The target was the transcriptional regulator NarL from Enterobacterales.

Target sequence: MGIQGVKLAEELDPDLILLDLNMPGMNGFETLDQLRLRSLSGRIVVFSVSNYSDDLITALKRGADGYLLKDMEPEELLAALKQAAAGKMVVSPTLTPILAQSLREDRSEGERDIDQLTPRERDILKLIAQGLSNKMIARKLDITESTVKVHVKHLLKKMKLKSRVEVAVWVHQQRVD

Starting minibinder sequence: VEYSIDEDGEPVREFQLLALDQEQEEDILEAVLRAYRRALRQAFALNPGEEPEIVELEVERRDGVTRLRLRARRPQ

Computed backbone of the complex, before any changes:
Amino acid sequence: MGIQGVKLAEELDPDLILLDLNMPGMNGFETLDQLRLRSLSGRIVVFSVSNYSDDLITALKRGADGYLLKDMEPEELLAALKQAAAGKMVVSPTLTPILAQSLREDRSEGERDIDQLTPRERDILKLIAQGLSNKMIARKLDITESTVKVHVKHLLKKMKLKSRVEVAVWVHQQRVD
Amino acid sequence: VEYSIDEDGEPVREFQLLALDQEQEEDILEAVLRAYRRALRQAFALNPGEEPEIVELEVERRDGVTRLRLRARRPQ
């Protein structure tokens, strides 16, 4: 399943990928790694029955845009899917503090300065923080999705952030004043 | 989520979802459809009580992979 699903995702470049970590055969983290080797523009949200924080941290560090527990309340699942369908970032509310703490522990805070970004990269950073997908960013800035992906890759590298959800959390921490 | 123009000149928004290895896909698909209809009401700035017109809904299930493609426009 995993390798065939990755090939189909590459062909379709969907707005949203729901990835179940409980797959037989190829494990879900390996599938996530394979998806991130492709130039996908959509969001990858991971589903799991696991309540271990290591699985959350692993998924987000490997580039997942969200992590949802399968046993969460139906209202939380619906809200997360509404956000994903609207091109917004989703992270379970109970898991957001864990990511914020992990981000503080993994990076030197003094090395993250938006002044090192180009003006276009700063524009895209702000839009990522609002939860917009690459497709929505491309439309809003009147540029191609491919160009957005290049800018996102560069700004993530400069900011030493691994995913769009880390961008959103980091930006939120800077705005709380 | 991107839009195109149909044969009548009306804007059409498209949404594609791919679910990998989902065993209980019907509940998730219903939730996704409900969420997307709400997102479309906001995107089209529809009045309360108005619903987007679904012009295409395709669901394909093969080998543990579910693909959903939905296209919608403003109500007539």

All structures and binding effects described here were computed, not measured.

## Design 1: Leu20 and Ala35

The binder's Leu20 was changed to Glu and Ala35 to Ile. Leu20, on strand 2, lay against target Gly5, Ile17 and Leu19, while Ala35, on the helix, touched target Leu78 and Leu81.

The edits pushed predicted binding sharply downward, and the starting design remained the incumbent. No reliable pose emerged. A charge in a nonpolar patch or crowding at the helix could have been responsible.

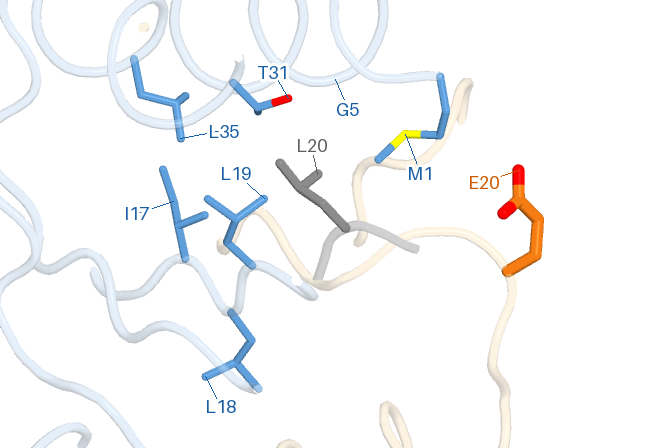
Leu20 to Glu, overlaid on the earlier pose, with the old side chain gray, the new one orange and target residues, including Ile17 and Leu19, blue. Only one of the repeated predictions is pictured each time, with dashes for its possible hydrogen bonds; the text counts only contacts that most of the models share.

## Design 2: Leu18 and Arg38

Binder Leu18 was changed to Glu and Arg38 to Lys. Leu18, on strand 2, rested on target Leu8, Ala9 and Pro14, whereas Arg38, on the helix, had no lasting partner.

Following these edits, predicted binding was greatly reduced, and both were dropped. The binder could not be placed with confidence. Since Lys preserved the charge at position 38, the likelier cause was a carboxylate in the hydrophobic site of Leu18.

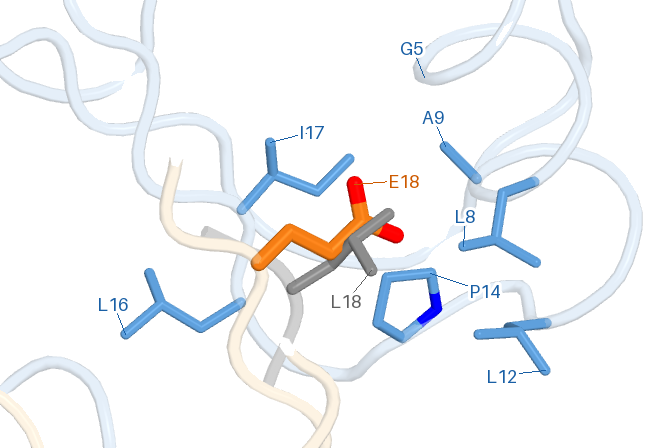
Leu18 to Glu, overlaid on the earlier pose, near target Leu8, Ala9 and Pro14.

## Design 3: Ala19 and Arg67

Binder Ala19 was changed to Arg and Arg67 to Trp. Ala19, on strand 2, grazed target Leu18, and Arg67 reached from strand 4 to target Leu12.

Introducing the pair was predicted to lower binding severely, so the incumbent stood. Either larger side chain might have obstructed docking, but there was no dependable pose to show how.

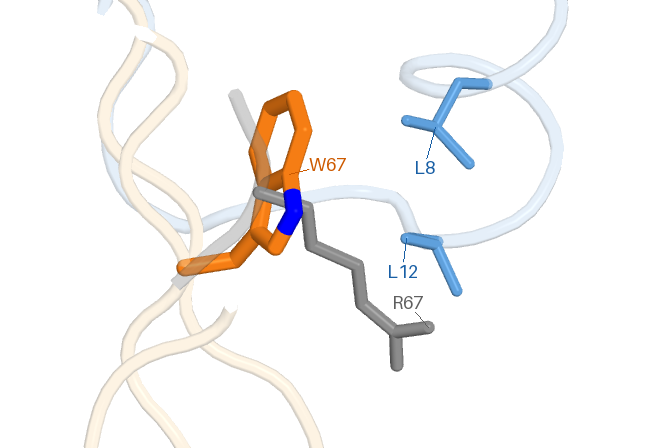
Arg67 to Trp, beside target Leu8 and Leu12.

## Design 4: Phe15 and Gln22

Binder Phe15 was changed to Leu and Gln22 to Arg. Phe15, on strand 2, covered target Asp15 and Leu16, while Gln22, in a loop, made no persistent contact.

The edits drove computed binding far downward and were discarded. The binder's placement became uncertain. Leucine may have been a poor substitute for the broad aromatic face, though the added charge could also have mattered.

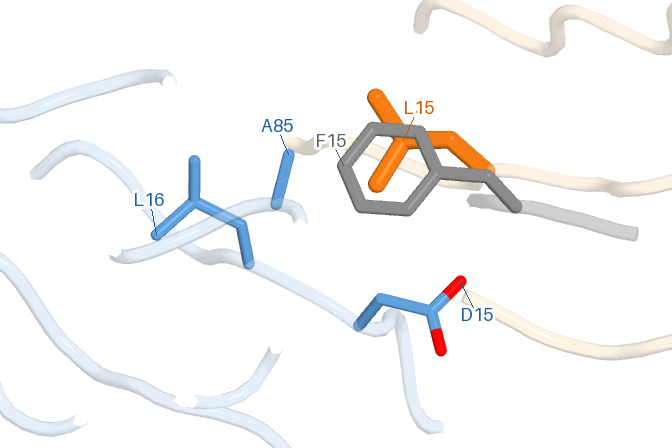
Phe15 to Leu, with target Asp15, Leu16 and Ala85.

## Design 5: Asp21 and Val32

Binder Asp21 was changed to Phe and Val32 to Ala. Asp21, in the loop after strand 2, lay against target Asp20 and Met23. Val32, on the helix, pressed on target Leu81.

Following these edits, predicted binding was enhanced, and this design became the incumbent. Phe21 met target Leu18, Asp20 and Phe47, replacing an encounter between two acids with largely nonpolar packing. Ala32 only brushed target Leu81, and binder Ala31 gained contact with target Leu77, suggesting that the smaller residue let the helix settle. Either edit could have contributed.

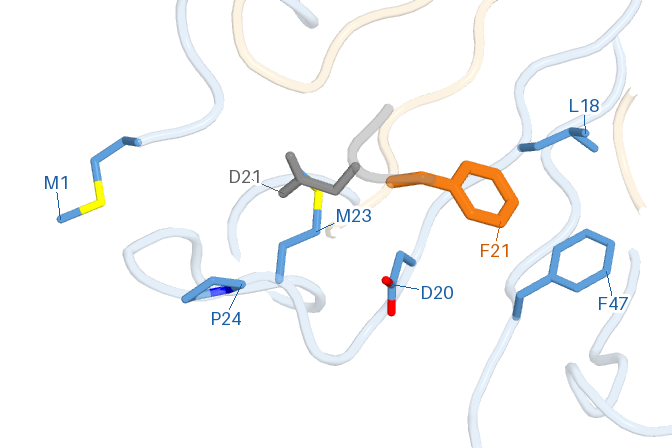
Asp21 to Phe, among target Leu18, Asp20 and Phe47.

## Design 6: Glu2 and Ala39

Binder Glu2 was changed to Asp and Ala39 to Gly. Glu2, on strand 1, touched target Lys135 and formed a salt bridge with target Arg139. Ala39, on the helix, met target Ala85.

Introducing the edits left predicted binding essentially intact, and the incumbent was kept. Neither shortened residue held a steady contact, and binder Tyr36 parted from target Ala85. The salt bridge and these contacts apparently contributed little.

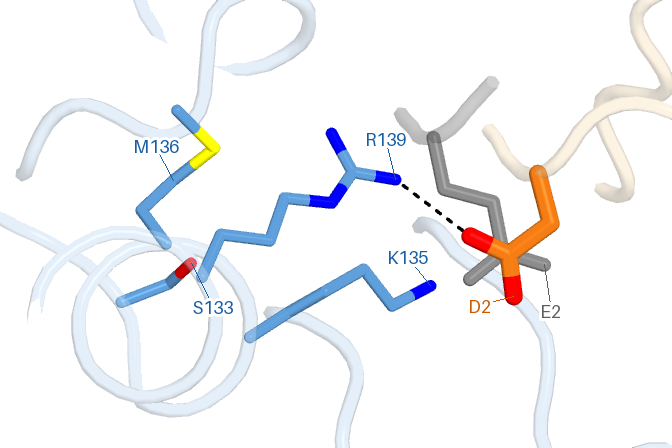
Glu2 to Asp, with target Lys135 and Arg139.

## Design 7: Leu20 and Gln22

Binder Leu20 was changed to Asn and Gln22 to Pro. Leu20 touched target Gly5, Leu19 and Met26, and its backbone paired with target Leu18 and Asp20. Gln22 lay on target Met23 and Pro24, its backbone hydrogen-bonding to target Asp20.

The edits pushed modelled binding downward and were not retained. Asn20 bonded to the backbone of target Asp20 through its side chain in place of its main chain, and Pro22 kept only target Met23. Lost nonpolar contact and proline's lack of an amide hydrogen were both plausible costs.

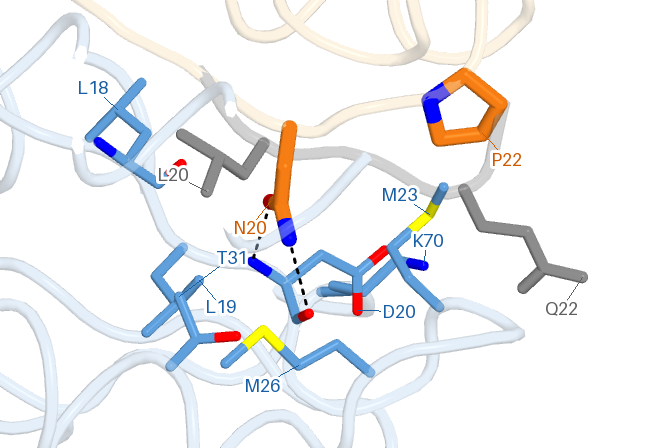
Leu20 to Asn and Gln22 to Pro, near target Leu19, Asp20 and Met23.

## Design 8: Glu14 and Ala32

Binder Glu14 was changed to His and Ala32 back to Val. Glu14, on strand 2, skimmed target Asp15, much as Ala32 did target Leu81.

Following these edits, predicted binding was reduced, and the incumbent stayed. His14 remained marginal. Val32 bore on target Leu81 again, but binder Ala35 lost target Leu81 and Lys82, and binder Tyr36 lost target Ala85. The branched side chain probably propped the helix away from the surface.

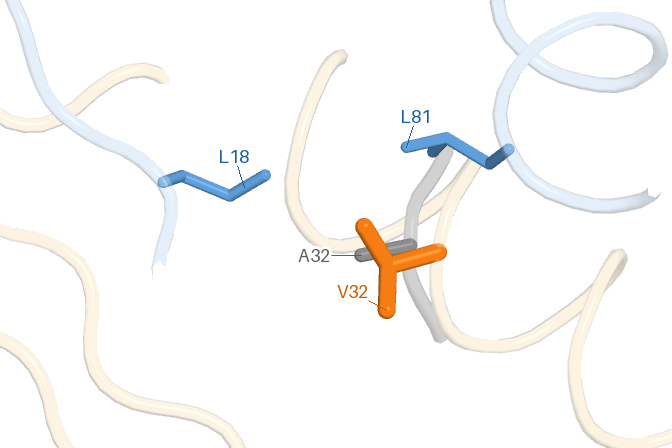
Ala32 to Val, with target Leu18 and Leu81.

## Design 9: Tyr3 and Ala35

Binder Tyr3 was changed to Lys and Ala35 to Leu. Tyr3, on strand 1, had no regular target contact, while Ala35 sat against target Leu81 and Lys82.

Introducing both lowered computed binding, and neither was kept. Lys3 found no partner and Leu35 kept the same neighbours, but binder Phe15 and Tyr36 lost target Leu16 and Ala85, respectively. Bulk at position 35 may have displaced nearby packing, in keeping with design 1, although Tyr3 might also have supported the fold.

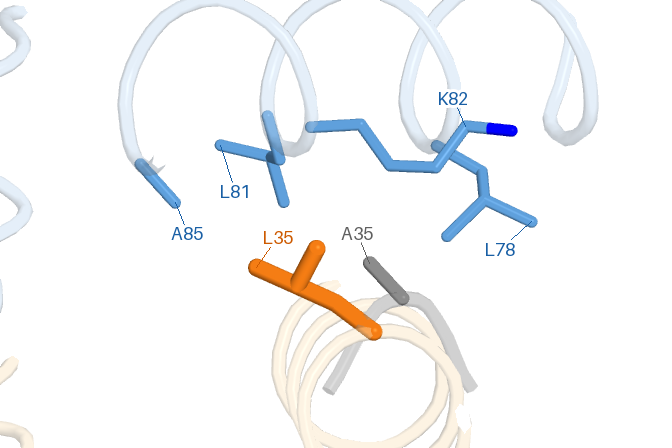
Ala35 to Leu, near target Leu81, Lys82 and Ala85.

## Design 10: Glu2 and Arg38

Binder Glu2 was changed to Lys and Arg38 to Val. Glu2 held its salt bridge to target Arg139. Arg38 by now lay against target Leu78 and the similarly charged Lys82.

The edits pushed predicted binding upward, giving a new incumbent. Lys2 had no stable contact, Val38 rested on target Lys82, and binder Ile28 gained target Leu77. Relief of repulsion at position 38 was a likely reason, though the edits were not separated. The salt bridge again seemed dispensable.

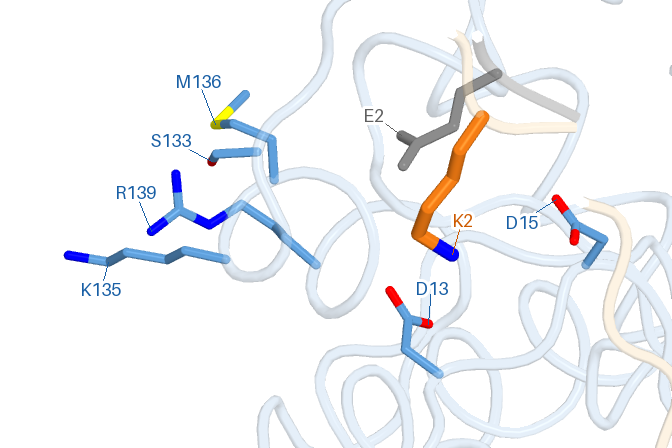
Glu2 to Lys, with target Asp13, Asp15, Lys135 and Arg139.

## Design 11: Leu20 and Tyr36

Binder Leu20 was changed to Phe and Tyr36 to Phe. Leu20 touched target Gly5 and Leu19, and Tyr36, on the helix, touched target Leu16 and Ala85.

Following these edits, modelled binding was enhanced, and both were carried forward. Phe20 preserved the backbone pairing and extended its reach to target Ile17, Met26, Thr31 and Leu35. Phe36 kept target Leu16, binder Phe15 gained target Ala85, and binder Lys2 hydrogen-bonded to the backbone of target Leu12 and Asp13. Fuller hydrophobic packing may have helped, as may removal of the hydroxyl at position 36.

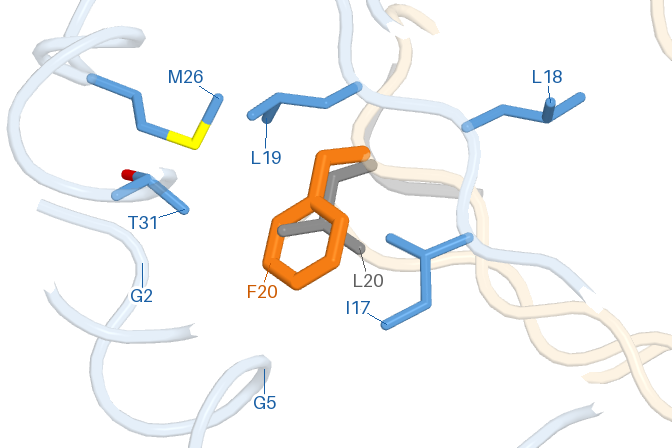
Leu20 to Phe, among target Ile17, Leu19, Met26 and Thr31.

## Design 12: Leu17 and Ala32

Binder Leu17 was changed to Phe and Ala32 to Ile. Leu17, on strand 2, lay across target Leu16 and Leu18, and Ala32 just reached target Leu81.

Introducing the pair lowered predicted binding steeply, so the incumbent held. Phe17 found no new partners. Ile32 pressed on target Leu81, while binder Ala31 lost target Leu77 and binder Phe15 lost target Ala85. The larger side chains probably overfilled an already snug region.

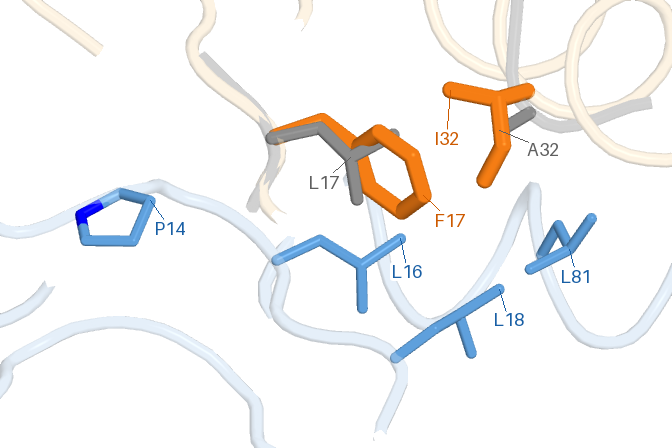
Leu17 to Phe and Ala32 to Ile, with target Leu16, Leu18 and Leu81.

## Design 13: Phe20 and Phe36

Binder Phe20 was changed to Ala and Phe36 back to Tyr. Phe20 occupied the pocket around target Ile17, Leu19 and Met26, and Phe36 touched target Leu16.

The edits moved computed binding almost nowhere and were not adopted. Ala20 traded the pocket contacts for target Met1 but kept its backbone bonds. Tyr36 regained target Ala85, and the backbone of binder Gln22 bonded to target Asp20. Filling the pocket thus appeared optional, and the contacts did not fully explain why so large a loss was tolerated.

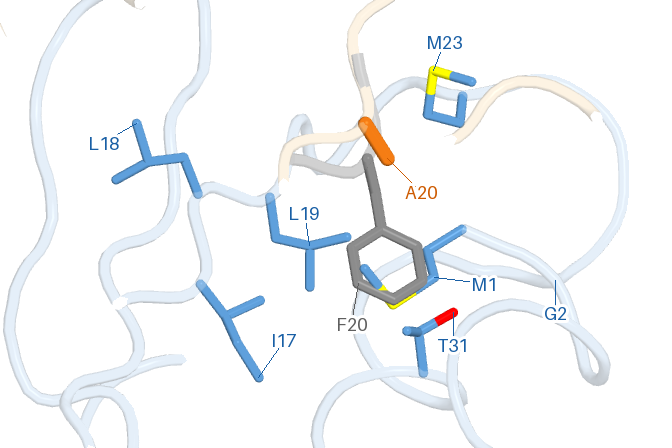
Phe20 to Ala, near target Met1, Ile17 and Leu19.

## Design 14: Leu17 and Phe21

Binder Leu17 was changed to Tyr and Phe21 to Ser. Leu17 contacted target Leu16 and Leu18, and Phe21 contacted target Leu18, Asp20 and Phe47.

Following these edits, predicted binding was reduced, and the incumbent remained. Tyr17 had the same partners as leucine, but Ser21 made only glancing contact with target Asp20 and Met23. Loss of nonpolar packing from the loop was a likely cost, possibly compounded by the ring at position 17.

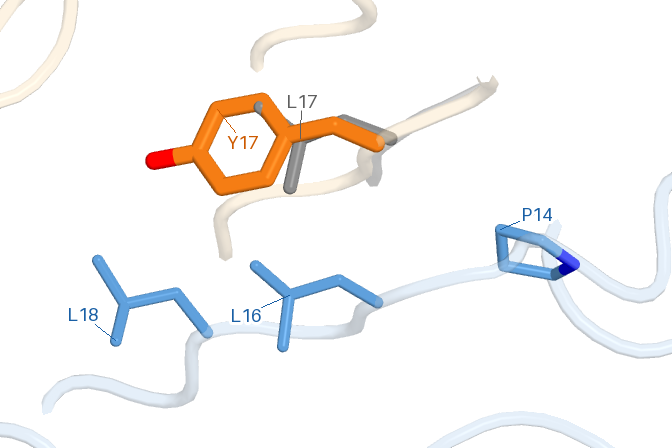
Leu17 to Tyr, beside target Pro14, Leu16 and Leu18.

## Design 15: Glu25 and Val38

Binder Glu25 was changed to Asp and Val38 to Tyr. Glu25, in the loop, formed a salt bridge with target Lys70 while lying near the acidic target Asp20. Val38 touched target Lys82.

Introducing the edits left modelled binding about the same, and the incumbent was retained. Both new residues kept the old contacts. Position 25 seemed indifferent to the length of its acid, and position 38 to the size of an uncharged side chain.

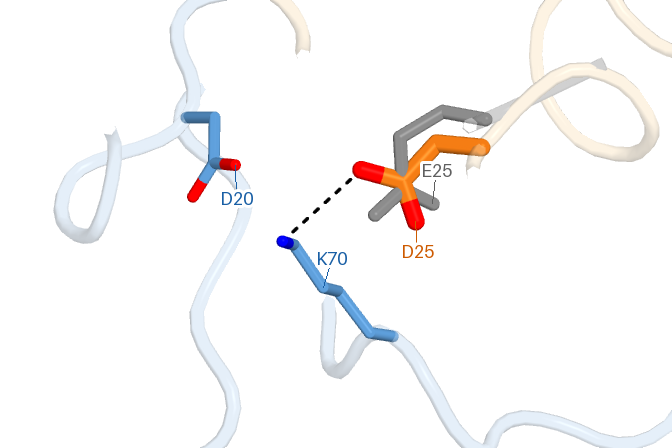
Glu25 to Asp, with target Asp20 and Lys70.

## Design 16: Glu14 and Phe20

Binder Glu14 was changed to Ala and Phe20 to Tyr. Glu14 scarcely met target Asp15, whereas Phe20 reached into the pocket as far as target Thr31 and Leu35.

The edits sent predicted binding far downward and were set aside. Ala14 stayed peripheral. Tyr20 kept its backbone bonds but left the pocket for target Met1 and Met23, while binder Phe21 and Arg67 lost target Leu18 and Leu12, respectively. The pocket probably disfavored the hydroxyl, and a displaced ring, unlike a small alanine, could disturb its neighbours.

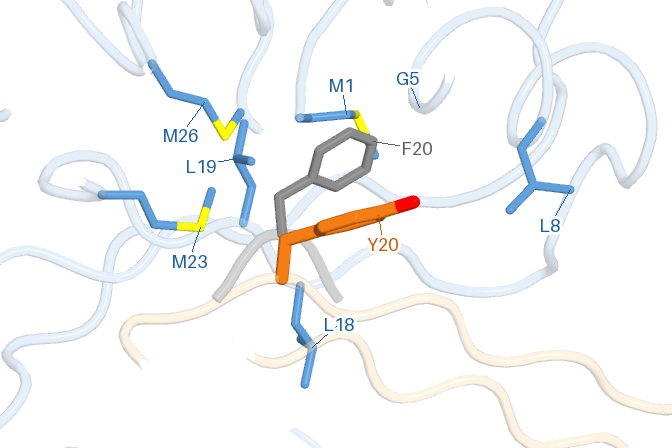
Phe20 to Tyr, with target Met1, Leu19, Met23 and Met26.

## Design 17: Phe21 and Arg34

Binder Phe21 was changed to Pro and Arg34 to Asn. Phe21 lay against target Leu18, Asp20 and Phe47, and Arg34, on the helix, against target Leu78.

Following these edits, computed binding was practically unaltered, and the incumbent stood. Pro21 met target Met26, and Asn34 only grazed target Leu78. Binder Phe20 lost its backbone bond to target Asp20 but gained target Val6. New nonpolar contacts may have offset the losses.

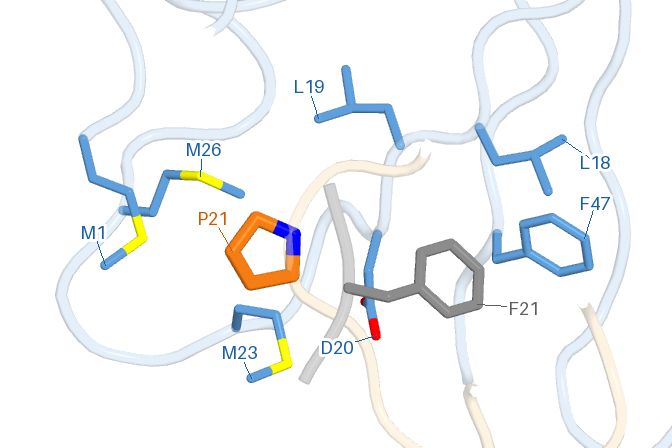
Phe21 to Pro, among target Leu18, Asp20, Met26 and Phe47.

## Design 18: Phe20 and Ala32

Binder Phe20 was changed to Ala and Ala32 to Ile. Phe20 filled the pocket beside target Leu19, and Ala32 lightly touched target Leu81.

Introducing both was predicted to lower binding greatly, and neither was kept. Ala20 again met target Met1. Ile32 bore on target Leu18 and Leu81, and binder Ala31 lost target Leu77. Because Ala20 had been tolerated in design 13, crowding by Ile32 was the likelier cause.

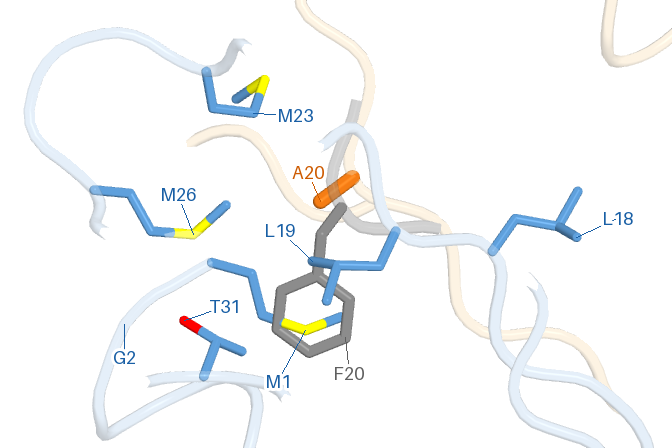
Phe20 to Ala, near target Met1, Leu19 and Met26.

## What the target favored

The best was design 11, predicted to bind far better than the start. It carried Glu2 to Lys, Leu20 to Phe, Asp21 to Phe, Val32 to Ala, Tyr36 to Phe and Arg38 to Val.

Final sequence: VKYSIDEDGEPVREFQLLAFFQEQEEDILEAALRAFRVALRQAFALNPGEEPEIVELEVERRDGVTRLRLRARRPQ

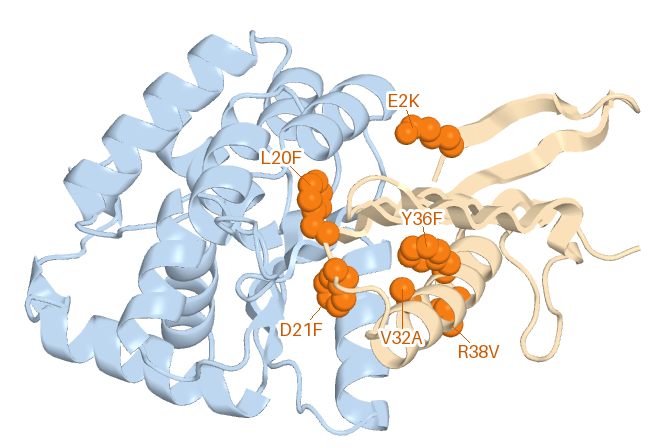
The final complex, with the target pale blue, the binder pale orange and side chains that differ from the start as orange spheres.

The predictions favored a binder strand whose positions 16, 18 and 20 paired with the target backbone from Asp15 to Asp20, supported by hydrophobic side chains at binder Phe15, Leu17 and Leu18. Position 20 suited nonpolar residues as different as Phe and Ala, and position 21 suited Phe or Pro. On the helix facing target Leu81 and Lys82, they favored alanine at binder positions 32 and 35, an aromatic ring at 36 and an uncharged residue at 38.

Since edits always came in pairs, the warnings were inferences too. The most consistent were against Glu, Asn or Tyr at binder position 20 and added bulk at 32 or 35. Less firmly, the predictions disfavored a charge at 18, Asp or Ser at 21, and a ring at 17.